Engineer: The target is 145_t:CDS:1 from Ambispora leptoticha, possibly a single domain of it: MSDDEDERVTTYSILGGCSLAPALAAGSIMSAPRIFSDMAVMKRRRPVSSAPRWRVYGNGLNLEGYCQNSSCEAYNQSRVIIPLGYRDFRFNIDSYLCKCPLCGSRVREETCGFCNAEYKYSGFQAINDDAKEVNSSWQDAPDGFYTTFDDGHNHFVKWFQLKIEVRRR

The starting minibinder is: QGADGHSRLRRAASAASRRMRRILLRVAKEDIEELKEAIEERRARRGANNDEEDDEDIEELRELLQEKKRMYAWIRLLQRAA

The predicted pose of the binder on its target:
Amino acid sequence: MSDDEDERVTTYSILGGCSLAPALAAGSIMSAPRIFSDMAVMKRRRPVSSAPRWRVYGNGLNLEGYCQNSSCEAYNQSRVIIPLGYRDFRFNIDSYLCKCPLCGSRVREETCGFCNAEYKYSGFQAINDDAKEVNSSWQDAPDGFYTTFDDGHNHFVKWFQLKIEVRRR
Amino acid sequence: QGADGHSRLRRAASAASRRMRRILLRVAKEDIEELKEAIEERRARRGANNDEEDDEDIEELRELLQEKKRMYAWIRLLQRAA
Repeated sequence: MSDDEDERVTTYSILGGCSLAPALAAGSIMSAPRIFSDMAVMKRRRPVSSAPRWRVYGNGLNLEGYCQNSSCEAYNQSRVIIPLGYRDFRFNIDSYLCKCPLCGSRVREETCGFCNAEYKYSGFQAINDDAKEVNSSWQDAPDGFYTTFDDGHNHFVKWFQLKIEVRRR
Repeated sequence: QGADGHSRLRRAASAASRRMRRILLRVAKEDIEELKEAIEERRARRGANNDEEDDEDIEELRELLQEKKRMYAWIRLLQRAA
């Protein structure tokens, strides 16, 4: 009895996860804000039947980053995907949850994706020695797609604080 | 007063810094409270069957909490000096 409507086991595979040039975190008088997607320009991608086994996403929130364990199959390849389901995520608090699905090593998340969820984000971006408050409306991430912010030219910004709220559709 | 004539630059940088410091203090204070709550929640859920991964997670959160507290105190000092 397996059924795609059953939320107990719902995972998908996606290609991509390669950045042209990863940004380095810069030290500053602004207390080391961290680099992450600006979440401003979304792109929806269909899952594929064959992708690397570290490119598996689920319903809700998915974080992405590069595994830094040189013994891991995903090392120096593409970003691993870390499915977190339907939960809120605070960049400054919850990053300890971001662990490589293959080797368990801590991963510095740098972007995210959603499936079958509503999400919104809020926080403070560091722009030109100023802080810009950001507060999105609720956005829709439909079932059947991976909604991401990676269009091949990653749009990274520095965040002092970022909160992602996630709920079921 | 400085050893040289940089008071005008210091005043302009100080005005922009005061706004930024106020925002950073708010963020740090919120982060400190949320980190304390996250640590306590994980400690309460750890139970007698302690998981070594949970201990590492709690230690990472504690280090982050101490970093945020130091940053908060430093920014408070700068804010009072301005």

Analyst: All structures and binding effects here are a model's predictions, presumably reasonable but not measured.

Engineer: The first round changes the binder with Leu35→Val, Glu60→Met and Met71→Thr. Leu35 rests on target Ile93, Glu60 on target Tyr96 with a salt bridge to Arg106, and Met71 on target Ser31. What does this do to binding?

Analyst: It weakens predicted binding, so the starting design remains the baseline. Val35 and Met60 keep their packing, but uncharged methionine cannot pair with Arg106, and Thr71 makes no steady contact. Binder Glu53 also loses its bridge to target Lys99. The lost charge pairs may outweigh binder Leu64's new contact with Ile93.

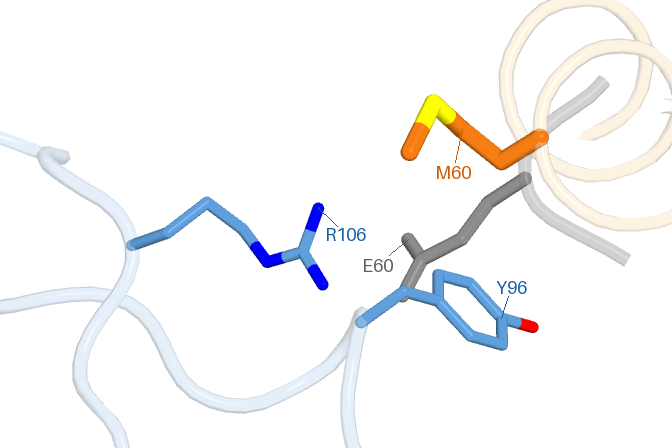
Glu60→Met near target Tyr96 and Arg106, with the old binder overlaid on the new pose, the old side chain gray, the new orange and target residues blue. Each close-up shows one of several predicted models, with close polar atoms joined by dashes; the text counts only contacts that most of the models share.

Engineer: Do Ser14→Ala, Arg19→Lys and Glu41→Arg bring about stronger binding than the baseline's? Only Arg19 has a steady partner, forming a salt bridge with target Asp130.

Analyst: No, predicted binding weakens. Lys19 keeps the bridge and the other two still have no steady partner, so the contacts don't explain the decline.

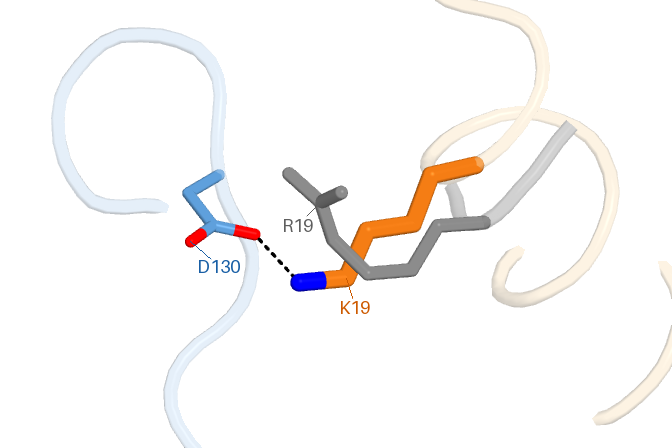
Arg19→Lys beside target Asp130.

Engineer: Predict how Ala12→Tyr, Met20→Gln and Leu64→Thr shift affinity. Ala12 has no steady contact, Met20 packs against target Asp130, Ala131 and Phe160, and Leu64 grazes target Asn92.

Analyst: Upward; affinity likely rises, and this becomes the baseline. Tyr12 reaches target Pro33 and Phe160. Gln20 stays against Phe160 and hydrogen-bonds to the target backbone at Asn128 and Asp130, while binder Ser17 gains a backbone bond to target Asp129. Thr64 still only grazes Asn92. Added ring packing and an amide suited to the loop's backbone could both help, though their shares can't be separated.

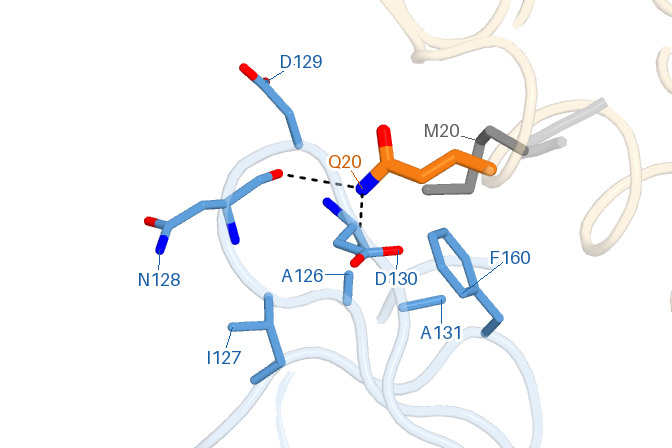
Met20→Gln beside target Asn128, Asp129, Asp130 and Phe160.

Engineer: What do Tyr12→Arg, Glu53→Leu and Lys68→Ile do to binding? Tyr12 lies on target Pro33 and Phe160, Glu53 pairs with target Lys99, and Lys68 touches target Ser31 and Asn92.

Analyst: They weaken predicted binding sharply. Arg12 and Leu53 find no steady partners, and Ile68 keeps only Asn92. The binder shifts, and its Ser17 and Arg19 release target Asp129 and Asp130. Removing the ring and the acid together may loosen separate parts of the interface.

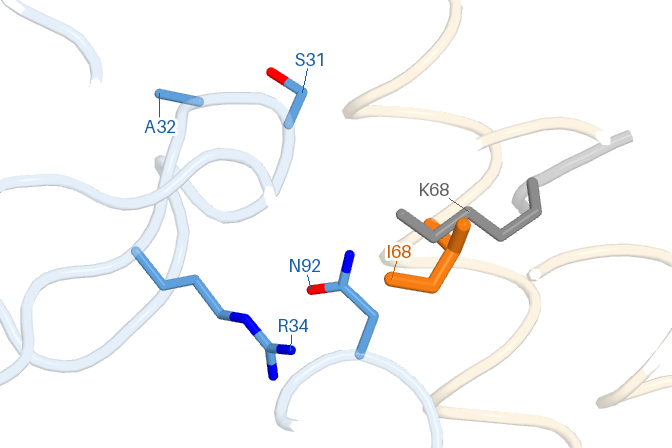
Lys68→Ile near target Ser31 and Asn92.

Engineer: Do Leu9→Ser, Leu24→Val and Asp57→Glu strengthen binding? Leu9 brushes target Ala32, Leu24 packs on target Phe160, and Asp57 lies against target Tyr96 while pairing with Lys99.

Analyst: No, modelled binding is far weaker. Ser9 has no steady contact, Val24 still meets Phe160, and Glu57 keeps Tyr96 but loses Lys99. Binder Tyr12 and Ser17 also slip off target Pro33 and Asp129. A longer acid at 57 or a shorter side chain at 24 may disturb the fit.

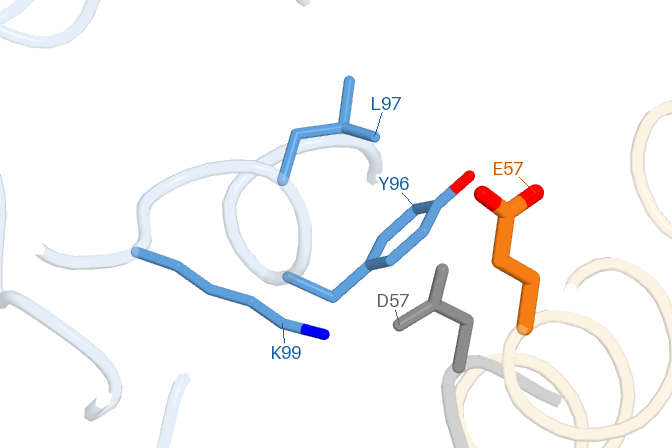
Asp57→Glu near target Tyr96, Leu97 and Lys99.

Engineer: Which way does affinity move with Tyr12→His, Arg19→Met and Leu61→Phe? Tyr12 contacts target Pro33 and Phe160, Arg19 bridges to target Asp130, and Leu61 rests on target Tyr96.

Analyst: Downward; it likely drops a long way. His12 makes no steady contact and neutral Met19 only skims Asp130. Phe61 adds target Ile93, but binder Glu53 and Asp57 both lose target Lys99. The extra packing apparently cannot replace the tyrosine contacts and salt bridges.

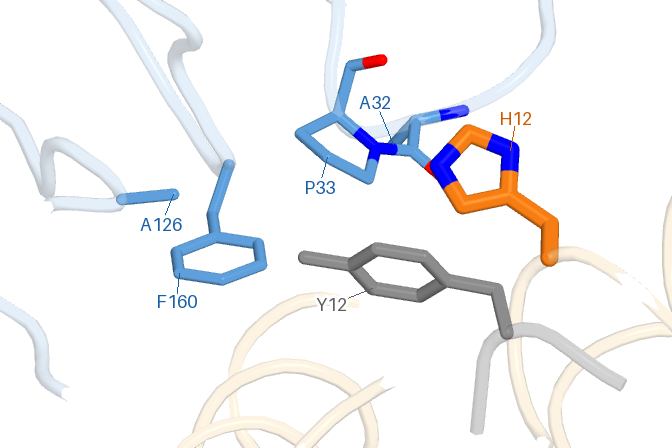
Tyr12→His near target Pro33 and Phe160.

Engineer: What happens to binding with Tyr12→Leu, Val27→Thr and Glu60→Asp? Tyr12 sits on target Pro33 and Phe160, Val27 on target Gln161, and Glu60 on target Tyr96 and Arg106, its salt-bridge partner.

Analyst: It is predicted to weaken. Leu12 only brushes target Ala32 and Pro33. Thr27 adds target Phe124, and Asp60 keeps the bridge but no longer packs against Arg106. Leucine's failure to reach Phe160 suggests that greasiness alone is not enough at 12.

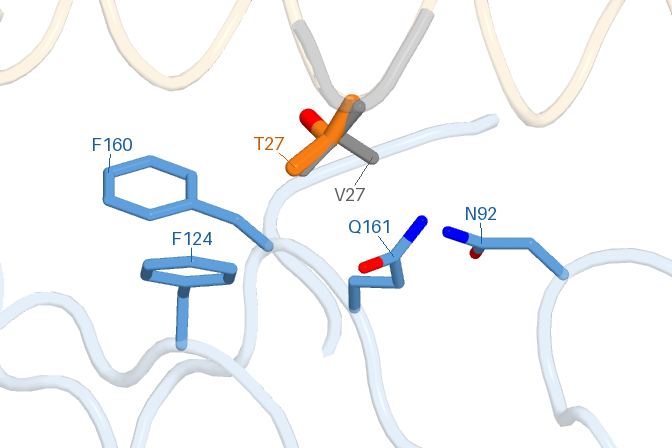
Val27→Thr near target Phe124 and Gln161.

Engineer: Do Leu9→Phe, Glu30→Asp and Glu60→Asp give stronger binding? Leu9 grazes target Ala32, Glu30 hydrogen-bonds to target Gln161, and Glu60 holds target Tyr96 and Arg106.

Analyst: No, computed binding weakens. Phe9 only skims target Met30 and Ala32. Asp30 loses Gln161, Asp60 keeps just Tyr96, and the bridges to target Lys99 disappear. Aspartate is one carbon shorter than glutamate, probably too short at 30 and marginal at 60, where it managed the bridge last round.

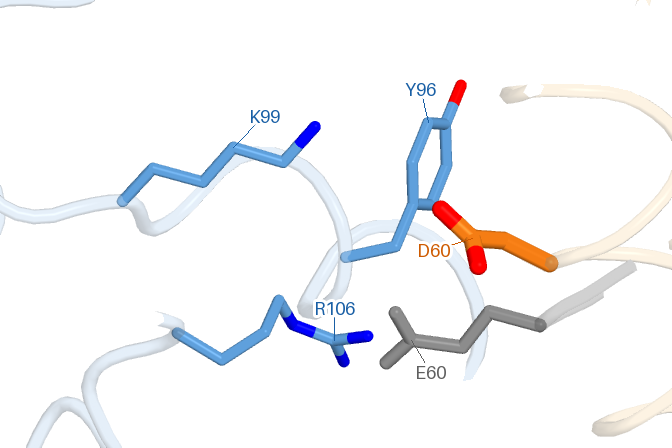
Glu60→Asp near target Tyr96, Lys99 and Arg106.

Engineer: Predict the shift in affinity for Tyr12→Ile, Gln20→Asn and Glu34→Trp. On the target, Tyr12 meets Pro33 and Phe160, Gln20 holds the Asn128–Asp130 loop and Phe160, and Glu34 pairs with Arg90 and touches Ile93.

Analyst: Steeply downward, by the predictions. Ile12 has no steady contact. Asn20 bonds instead to the target backbone at Asp129 and Ala131 and loses its packing. Trp34 lies against target Arg90, Ile93 and Gln161 without a salt bridge. Binder Ser17 and Asp31 also lose their bonds to target Asp129 and Asn92. Reach at 12 and 20 and charge at 34 may all matter.

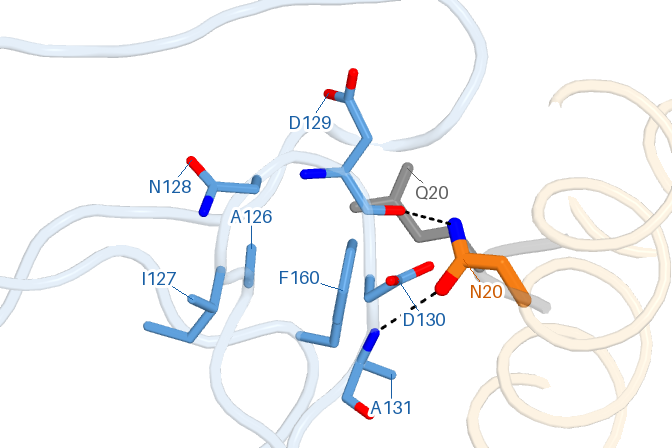
Gln20→Asn beside target Asp129, Ala131 and Phe160.

Engineer: What do Arg8→Lys, Ile23→Glu and Leu35→Val do to binding? Arg8 brushes target Ser28 and Met30, Ile23 packs against target Phe124 and Phe160, and Leu35 against target Ile93.

Analyst: Predicted binding falls sharply, and the binder can't be placed reliably, so its contacts are unknown. Glu23 is a reasonable suspect, since burying a charge against aromatic rings means giving up water without gaining a partner.

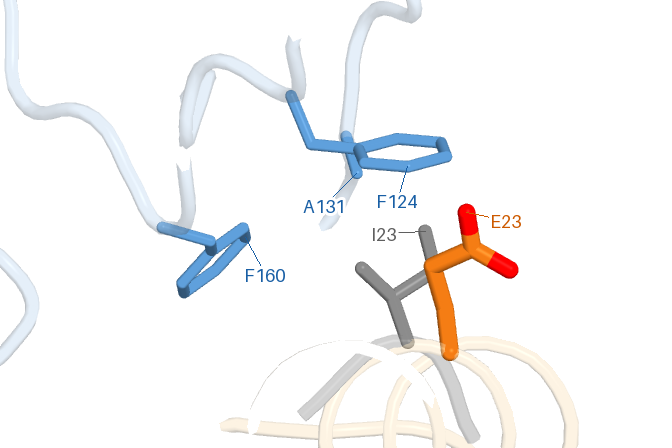
Ile23→Glu overlaid on the earlier pose, near target Phe124, Ala131 and Phe160.

Engineer: Is binding stronger with Ile23→Asn, Glu34→Ile and Asp57→Glu? Ile23 meets target Phe124 and Phe160, Glu34 target Arg90 and Ile93, and Asp57 target Tyr96 and Lys99.

Analyst: No, it is expected to be much weaker, again without a trustworthy arrangement. Asparagine probably suits the nonpolar patch poorly, and isoleucine cannot form a salt bridge with Arg90. Glu57 also featured in an earlier large decline, so the blame can't be assigned.

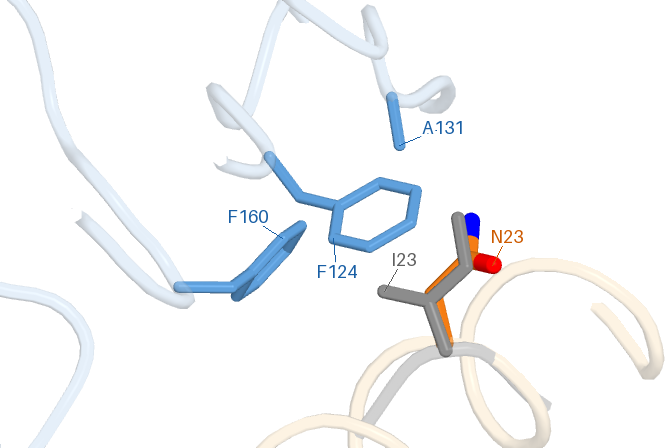
Ile23→Asn overlaid on the earlier pose, near target Phe124, Ala131 and Phe160.

Engineer: Where do Arg8→Gln, Arg19→Gln and Val27→Met send affinity? Arg8 skims target Ser28 and Met30, Arg19 pairs with target Asp130, and Val27 rests on target Gln161.

Analyst: Downward; it likely drops a great deal, and no dependable binding mode emerges. Gln19 lacks the charge that complements Asp130, and the longer Met27 might crowd its site, but both explanations are inferences.

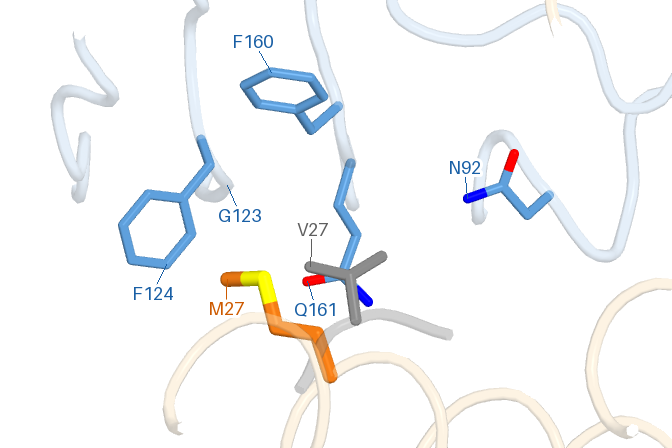
Val27→Met near target Phe124, Phe160 and Gln161.

Engineer: What do Ile23→Ala, Arg26→Lys and Glu53→Thr do to binding? Ile23 packs on target Phe124 and Phe160, Arg26 grazes Phe124, and Glu53 bridges to target Lys99.

Analyst: They weaken it in the model. Ala23 keeps only Phe160, Lys26 still grazes Phe124, and Thr53 has no steady partner. Alanine seems too small to span the patch, and the lost bridge may add to the cost.

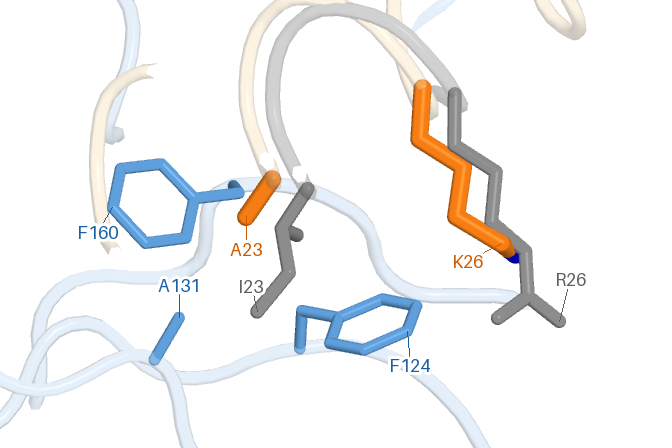
Ile23→Ala and Arg26→Lys near target Phe124, Ala131 and Phe160.

Engineer: Do Arg8→Gln, Leu9→Ser and Ile23→Val bring about stronger binding? Arg8 lightly touches target Ser28 and Met30, Leu9 brushes target Ala32, and Ile23 sits on target Phe124 and Phe160.

Analyst: Yes, stronger binding is predicted, and this becomes the baseline. Gln8 and Ser9 merely graze target Ile29 and Ser31. Val23 keeps both rings and adds target Ala131, so a compact branched side chain may fit more snugly, though it isn't tested alone. Gln8 and Ser9 each appeared in an earlier steep decline, which now points toward the substitutions accompanying them.

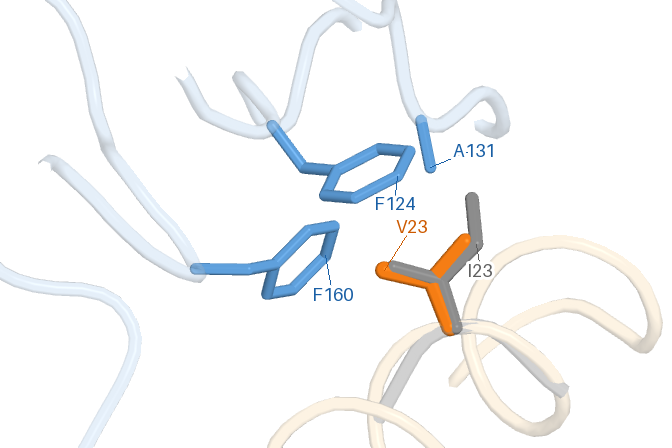
Ile23→Val among target Phe124, Ala131 and Phe160.

Engineer: Predict the direction for Arg26→Met, Ala38→Asp and Thr64→Leu. Arg26 lies against target Phe124, while Ala38 and Thr64 just brush target Ile93 and Asn92, respectively.

Analyst: Neither direction; affinity is likely about unchanged, and the baseline stays. Met26 keeps Phe124, Leu64 packs on Ile93, and Asp38 pairs with target Arg90 but sits near the like-charged target Asp94. Binder Glu30 and Glu34 gain bridges to target Lys163, while binder Asp57 loses target Lys99. Gains and losses appear to cancel.

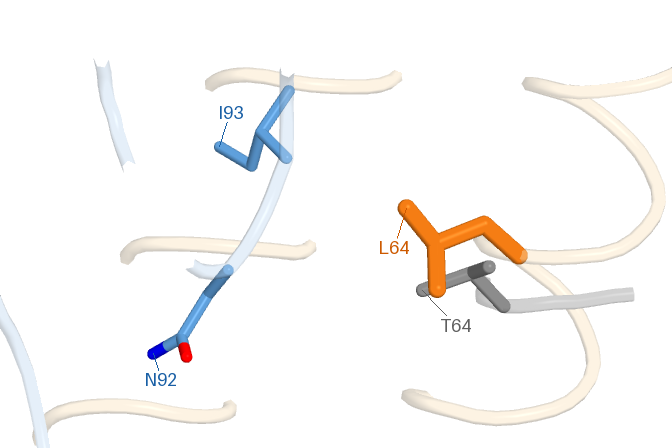
Thr64→Leu near target Asn92 and Ile93.

Engineer: What do Asp31→Lys, Leu35→Glu and Glu60→Met do to binding? Asp31 hydrogen-bonds to target Asn92 and touches Ile93, Leu35 also packs on Ile93, and Glu60 holds target Tyr96 and Arg106.

Analyst: They greatly weaken predicted binding and leave the binder's placement uncertain. Reversing the charge at 31, putting an acid against nonpolar Ile93 and removing Arg106's partner could each contribute.

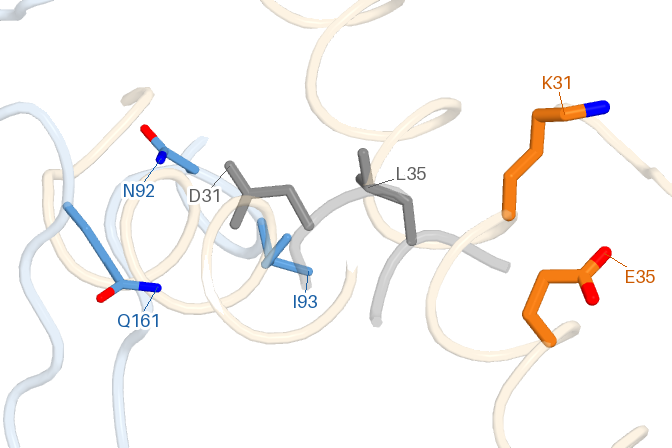
Asp31→Lys and Leu35→Glu overlaid on the earlier pose, near target Asn92, Ile93 and Gln161.

Engineer: Which design comes out best overall?

Analyst: The one carrying Arg8→Gln, Leu9→Ser, Ala12→Tyr, Met20→Gln, Ile23→Val and Leu64→Thr. It is predicted to bind better than the start, with a confidently modelled interface: QGADGHSQSRRYASAASRRQRRVLLRVAKEDIEELKEAIEERRARRGANNDEEDDEDIEELRETLQEKKRMYAWIRLLQRAA

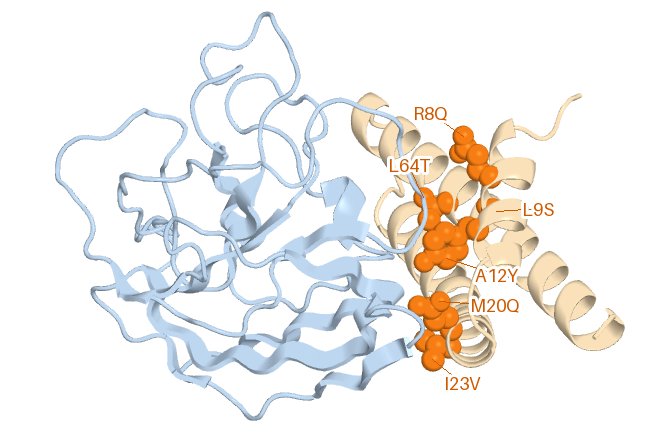
The whole final complex, with the target pale blue, the binder pale orange and side chains that differ from the start as orange spheres.

Engineer: What does this target want from a binder?

Analyst: The predictions favor nonpolar cover for target Phe124, Ala131 and Phe160, from binder Val23 and Leu24, with Tyr12 reaching both Phe160 and target Pro33. The neighboring target loop, Asn128 to Asp130, suits hydrogen bonds from binder Ser17 and Gln20 and a positive charge from Arg19.

Further along the binder's second helix, they favor Val27 and Glu30 at target Gln161, Asp31 at target Asn92, Glu34 at target Arg90 and Leu35 on target Ile93. Binder Arg42 and Leu61 meet target Tyr96, while the third helix's acids pair with target bases: Glu53 and Asp57 with Lys99, and Glu60 with Arg106.

They disfavor polar, charged or tiny residues at binder position 23, replacing Tyr12, and neutralizing the salt bridges. Length seems to matter alongside charge, since designs swapping aspartate and glutamate at 30, 57 or 60 all fare worse. Because substitutions always come in groups, each preference remains an inference.